# Mutations in a nanobody against a GIY-YIG domain-containing protein

The target is a GIY-YIG domain-containing protein: MAYVYIVECRDKTLYTGWTTDIERRVNQHNKGEGAKYTRARRPVVLKYFEEFDTNREAMKRECEIKKLSRQDKIKLFDYN

The starting nanobody is: EVQLVESGGGLVQPGGSLRLSCAASGFTKSFYLGIGWVRRAPGKGEELVARLVPILGETSYADSVKGRFTISADISKNTAYLQMNSLRVEDTAVYYCAKLNSSNVRLPSNKIYWGQGTLVTVSS

Computed backbone of the complex, before any changes:
């Protein structure tokens, strides 16, 4: 199982990534062992995920989501 | 492989209460990510009545059940619950437990796994 995810950083900016383990990856970000972008903007909070059967599918979806505007990324959260 | 088994359905009078259970098996860390309850009434489509996303700490309910139904989970036991209070005749349906593949259940590509369902009948 693989996941695409979005975290919200301390400065309210959004970071999109993929992983095989969401909980581990979010912890890595918050320890400063994740991406350069999130390291400078800790803490981060998970806001969104999608699950896939394969790493390839998650990576493809990550690329699609990274092309979205901030507004369109926030629309992914808008299910409440 | 994930297996979902619903239980706790039955016949109840209007104003009554029931508690549904959903037991997951097959080594499901995915229960951790998202759980839903969906109902299907005769002649009607599917309605997502409750959603819990433990990793986000989020819950949501359909307007038709808000204030009357409560979703919860015991993640250590891979079990979800739906507490249904103040039941009405229109709550009569087969209730299905679902594993959610996304925190947004409205996405067209979202894949949701279903159990076999448990029948709830609310009648005088």
């Amino acid at each position: 199982m693989a996941y695409v995810y979005i975290v919200e950083c301390r400065d309210k900016t959004l970071y999109t990534g993929w992983t095989t383990d969401i909980e581990r990856r979010v912890n890595q970000h918050n320890k400063g062992e994740g991406a350069k972008y999130t390291r400078a903007r800790r803490p981060v909070v998970l806001k969104y995920f999608e699950e896939f059967d394969t790493n390839r599918e998650a990576m493809k979806r990550e690329c699609e989501i990274k092309k979205l505007s901030r507004q369109d990324k926030i629309k992914l959260f808008d299910y409440n | 492989e994930v297996q979902l088994v619903e239980s706790g359905g039955g016949l109840v009078q209007p104003g009554g209460s029931l508690r549904l259970s959903c037991a997951a098996s097959g080594f499901t860390k995915s229960f951790y990510l998202g759980i839903g309850w969906v109902r299907r009434a005769p002649g009607k489509g599917e309605e997502l009545v409750a959603r819990l996303v433990p990793i986000l700490g989020e819950t949501s309910y359909a307007d038709s059940v808000k204030g009357r139904f409560t979703i919860s989970a015991d993640i250590s036991k891979n079990t979800a619950y739906l507490q249904m209070n103040s039941l009405r005749v229109e709550d009569t349906a087969v209730y299905y437990c679902a594993k959610l593949n996304s925190s947004n259940v409205r996405l067209p590509s979202n894949k949701i796994y279903w159990g076999q369902g448990t029948l709830v009948t609310v009648s005088s």

All structures and binding outcomes here are computed predictions, with no experiment behind them.

## L to W at position 33

Binder L33, in CDR1, rests against target Y3 and F49. Predicted binding after its mutation to tryptophan is reduced. W33 keeps both contacts and adds target I22, so the larger ring may reach further yet fit less comfortably. The starting design remains the template.

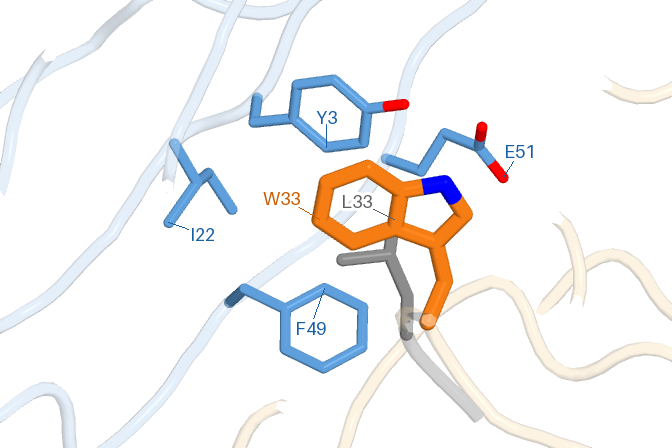
L to W at position 33 beside target Y3, I22, F49 and E51, with the old side chain gray, the new orange and the target blue. Each close-up shows one of several predicted models, with close polar atoms joined by dashes; the text counts only contacts that most of the models share.

## N to S at position 101, L to V at 107

In CDR3, N101 lies against target E51, their backbones hydrogen-bonded, while L107 touches target E50. Predicted binding with the two smaller residues improves.

S101 keeps only the backbone bond, V107 still touches target E50, and binder S109 gains a hydrogen bond to that glutamate and contact with target F52. Less bulk may let the loop settle better, though neither mutation is tested alone. This mutant becomes the template.

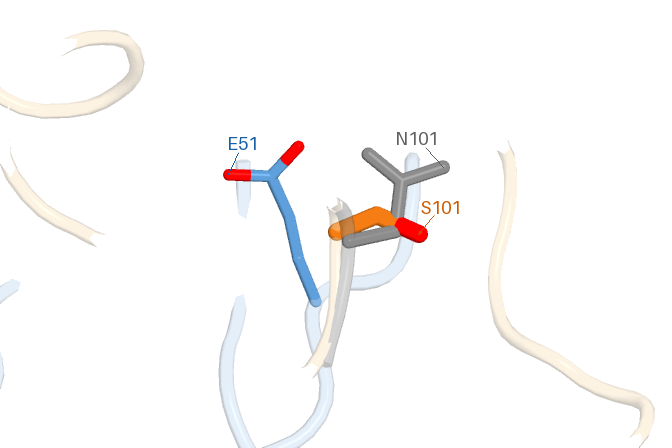
N to S at position 101, beside target E51.

## G to Y at position 34

Binder G34, in CDR1, only grazes target F49. Tyrosine here is expected to make a worse binder. The ring adds no real contact, while CDR3 contacts shift: R106 gains a salt bridge to target D78, V107 meets target Y48, and S109 leaves target F52. The cost may be indirect, and glycine stays.

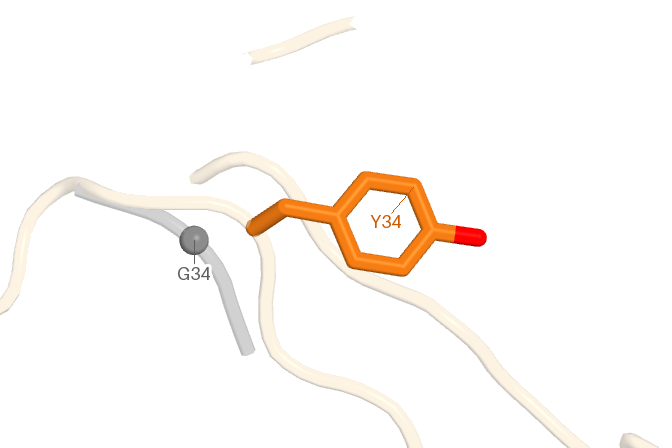
G to Y at position 34, with no target residue near enough to draw.

## K to E at position 29, F to N at 31, L to Y at 100, V to L at 107

Binder K29 forms a salt bridge with target D21, and V107 touches target E50. Binder F31 and L100 have no lasting contacts. With all four mutations installed, the binder is predicted to be superior, and it becomes the template.

The restored L107 meets target Y48, but E29 puts a negative charge near target D21, and binder S102 and S109 lose hydrogen bonds. The new N31 and Y100 stay unengaged. These contacts do not explain the gain.

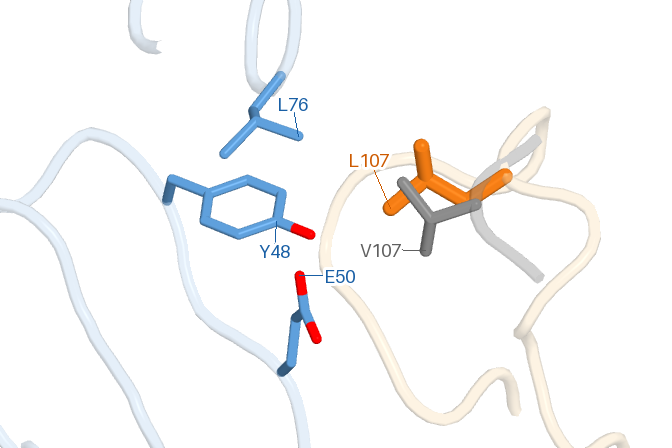
V to L at position 107, among target Y48, E50 and L76.

## R to Y at position 51, N to P at 104

R51, in CDR2, hydrogen-bonds to target Y79. N104, in CDR3, touches the same ring and bonds to the backbone of target L76. Predicted binding after these mutations is greatly reduced, and the template stands.

No reliable bound arrangement emerges. Proline lacks asparagine's hydrogen-bonding amide and constrains the backbone, which may matter, but the tyrosine could also contribute.

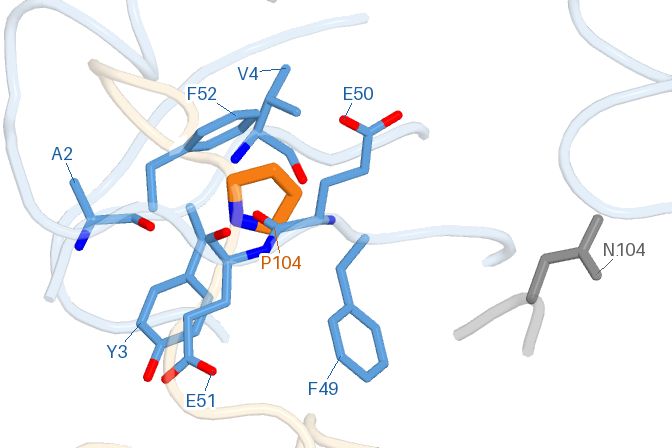
N to P at position 104, overlaid on the template's pose, with target Y3, F49, E50 and E51 among the residues drawn.

## L to M at position 33, R to L at 51, R to F at 106, L to G at 107

Binder L33 touches target Y3 and F49, R51 bonds to target Y79, R106 brushes target Y79 and N80, and L107 rests on target Y48. Modelled binding with these mutations worsens sharply.

M33 only skims target F49, and the other three new residues hold nothing steadily. Losing several contacts with aromatic rings at once is the likely cost. None of the mutations is kept.

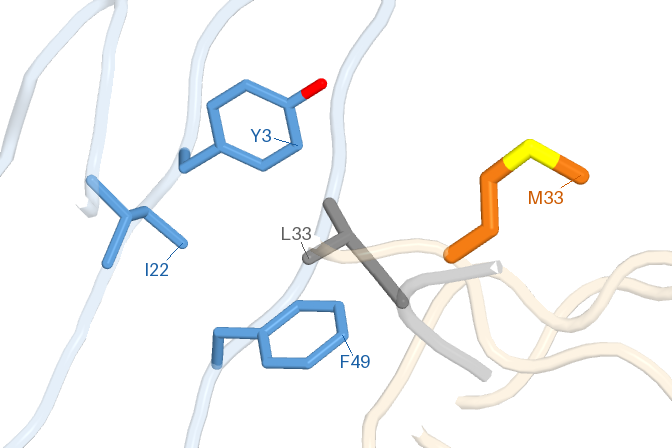
L to M at position 33, near target Y3, I22 and F49.

## E to I at position 29, L to I at 33, L to Q at 56, K to T at 111

Binder E29 lies against target D21, L33 against target Y3 and F49, and L56 against target L46 and K47. Binder K111 forms a salt bridge with target D53. Together the mutations make for a worse predicted binder.

I33 keeps only target F49, and the other three positions disengage. Lost nonpolar packing and the lost salt bridge probably outweigh any relief of charge repulsion. The template is unchanged.

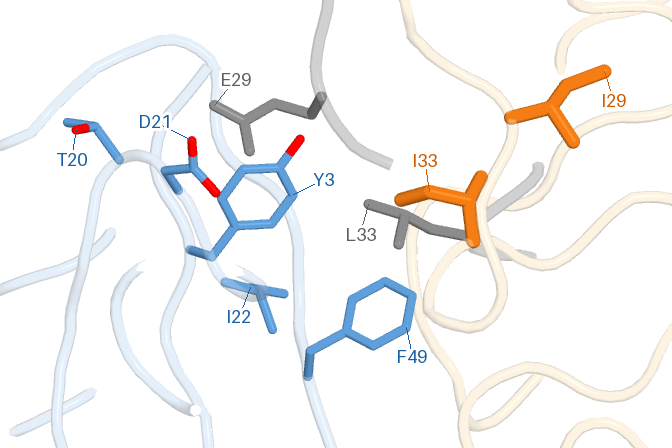
L to I at position 33 and E to I at 29, with target Y3, D21, I22 and F49.

## E to F at position 29

Binder E29 still sits beside the like-charged target D21. With phenylalanine installed, the binder is predicted to be about equivalent. F29 finds no stable partner, suggesting that the repulsion costs little here. The template keeps glutamate.

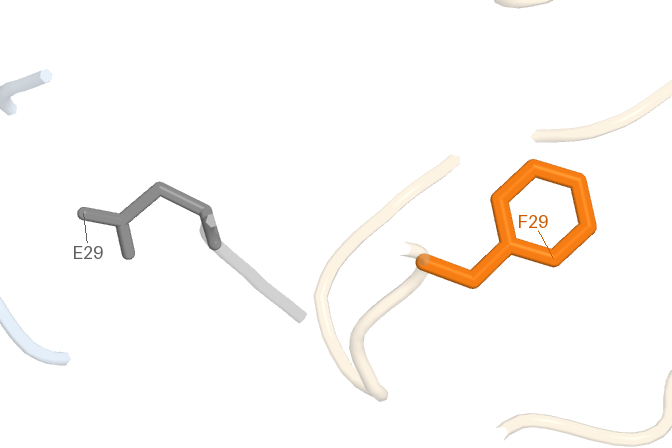
E to F at position 29, with the template overlaid on the mutant's pose and no target residue in range.

## Y to T at position 32

Binder Y32, in CDR1, has no persistent target contact in this template. Predicted binding after its mutation to threonine is improved.

T32 nestles against target I22 and F49, and neighbouring binder N31 gains a hydrogen bond to target E23. The short, branched side chain seems to fit a hydrophobic patch that the large ring does not use. This mutant becomes the template.

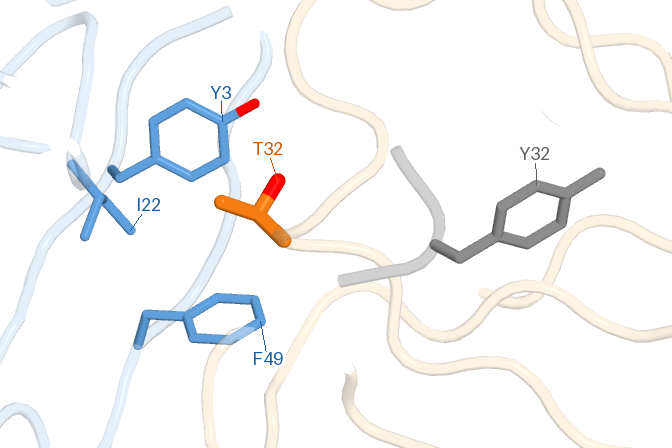
Y to T at position 32 near target Y3, I22 and F49, with the template overlaid on the mutant's pose.

## T to S at position 28, E to Y at 29, S to R at 103, N to D at 104

Binder T28 brushes target M1 and Y3, and E29 touches that same tyrosine. Binder S103 and N104 hydrogen-bond to the backbone of target F49 and L76, respectively. Predicted binding with these mutations worsens greatly.

The mutant cannot be placed on the target with confidence and is set aside. Arginine may crowd the backbone pairing, and aspartate lacks asparagine's side-chain donor, but the four effects are not separated.

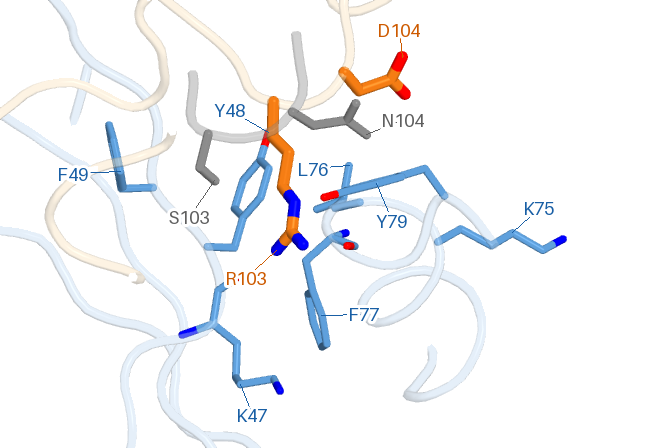
S to R at position 103 and N to D at 104, overlaid on the template's pose near target Y48, F49, L76 and Y79.

## T to M at position 32, R to V at 51, S to Y at 101, N to F at 104

Binder T32 touches target I22 and F49, while R51 currently lacks a steady partner. Binder S101 and N104 bond to the backbone of target E51 and L76. These mutations are expected to make a far worse binder.

No dependable complex emerges. Two aromatic rings may be too bulky for this closely fitted stretch of CDR3, although the other mutations may share the blame. The template stays.

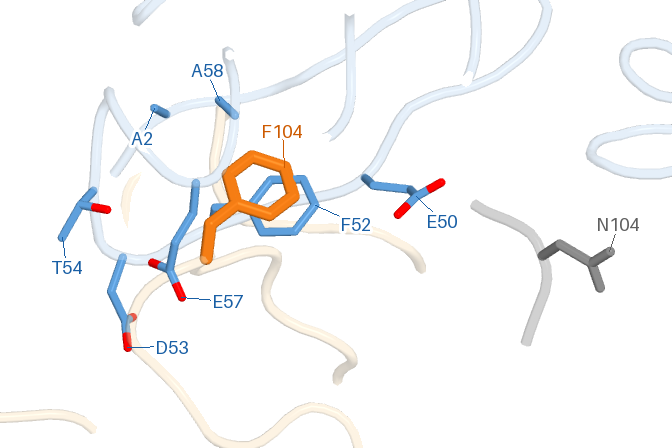
N to F at position 104, overlaid on the template's pose, with target E50, F52 and D53 among the residues drawn.

## T to V at position 28, S to T at 103

Binder T28 grazes target M1 and Y3, while S103 bonds to the backbone of target F49 through both its own backbone and its hydroxyl. With both mutations installed, the binder is predicted to be inferior.

T103 preserves those bonds, V28 is disengaged, and binder L107 moves from target Y48 to E50. Threonine's extra methyl may nudge the loop, though its effect is not isolated. Neither mutation is kept.

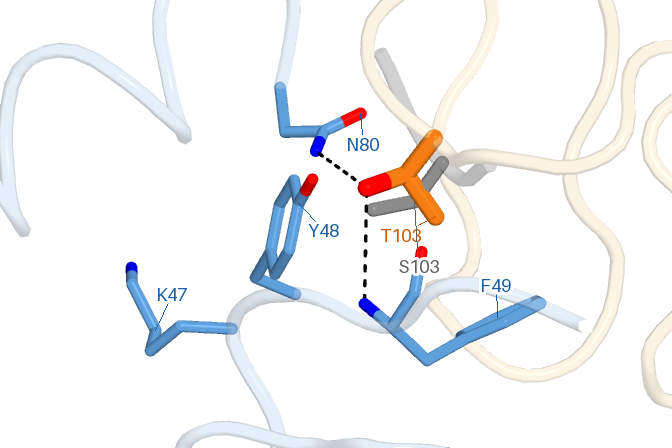
S to T at position 103, beside target K47, Y48, F49 and N80.

## R to W at position 51, S to N at 101

Binder R51 has no lasting contact, and S101 pairs its backbone with that of target E51. Predicted binding after these mutations is greatly reduced.

The nanobody sits differently, with W51 against target N30 and P43 and the backbone bond at position 101 gone. The new contacts apparently cannot replace the old arrangement, and the template stands.

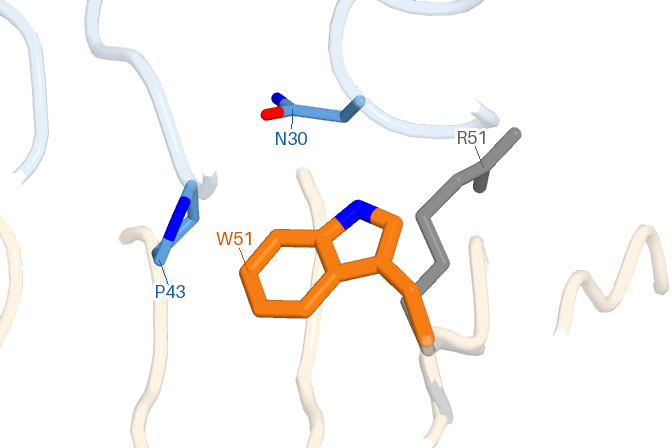
R to W at position 51 near target N30 and P43, with the template overlaid on the mutant's pose.

## E to F at position 29, R to Y at 106

Binder E29 touches target Y3 and lies near target D21, while R106, in CDR3, leans on target Y79. Predicted binding with the two aromatic residues improves, and both are kept.

Y106 maintains the contact with target Y79, while F29 has no steady partner. Binder T32 gains target Y3, and binder S102 gains target Y48. Packing between tyrosines may help, but F29 is tested alone only in an earlier template, so the credit remains uncertain.

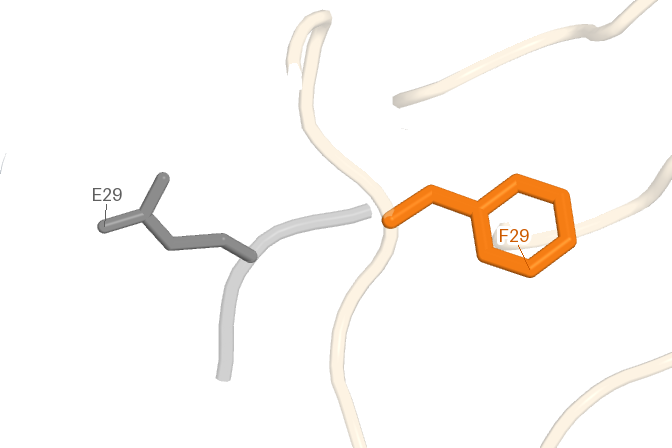
E to F at position 29, with the template overlaid on the mutant's pose and no target residue near enough to draw.

## V to F at position 105, S to G at 109

Neither V105 nor S109, both in CDR3, steadily touches the target. Mutating them makes for a far worse predicted binder.

The new residues also stay clear, but binder S102 and L107 lose target Y48, and N104 loses its packing against target L76. The original pair may support the loop's shape, and it is retained.

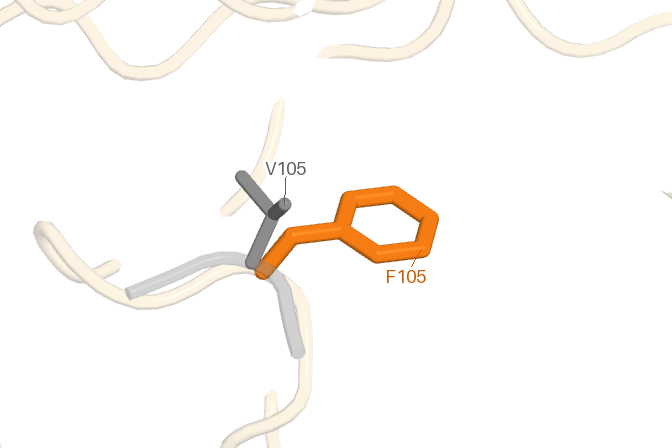
V to F at position 105, with no target residue in range.

## S to R at position 101

Binder S101 holds target E51 through a backbone hydrogen bond. With arginine installed, the binder is predicted to be inferior.

R101 keeps that bond and adds salt bridges to target E51 and D53. Binder S102, however, trades its packing against target Y48 and E50 for a hydrogen bond to the tyrosine. The long side chain may disturb the fit more than its charge repays. Serine stays.

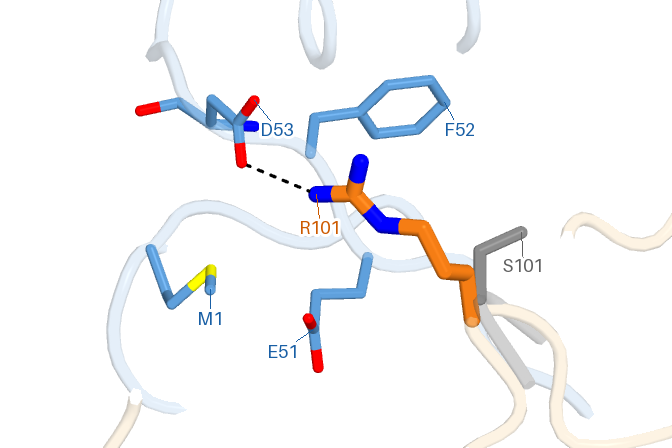
S to R at position 101, among target M1, E51, F52 and D53.

## The final design and the target's preferences

The best design is the mutant that adds F29 and Y106 to its template: EVQLVESGGGLVQPGGSLRLSCAASGFTFSNTLGIGWVRRAPGKGEELVARLVPILGETSYADSVKGRFTISADISKNTAYLQMNSLRVEDTAVYYCAKYSSSNVYLPSNKIYWGQGTLVTVSS

It also carries N31, T32, Y100 and S101, and its predicted binding is far better than that of the starting nanobody.

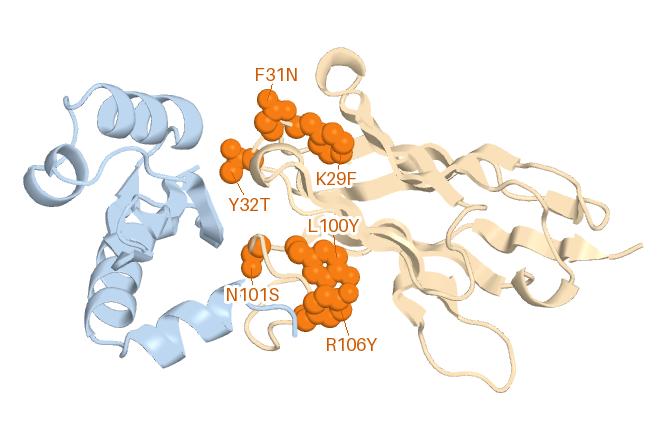
The final complex, with the target pale blue, the binder pale orange and side chains that differ from the start as orange spheres.

The predictions favor a CDR3 that pairs with the target's strand, binder S101 to target E51 and binder S103 to target F49, with small side chains at both positions. Binder N104 offers an amide to the backbone of target L76, L107 covers target Y48 and L76, and K99 complements the charge of target E51. Binder R51, E58 and Y106 gather around target Y79.

The target's hydrophobic surface around I22, L46 and F49 appears to suit compact or aliphatic binder residues: T32, V53, I55 and L56. Beside them, binder N31 hydrogen-bonds to target E23.

The predictions disfavor added bulk at binder positions 33, 34, 101 and probably 103, as well as combinations that replace R51, N104, or V105 with S109. Extra contacts, even salt bridges, seem to help only when the surrounding loop keeps its fit.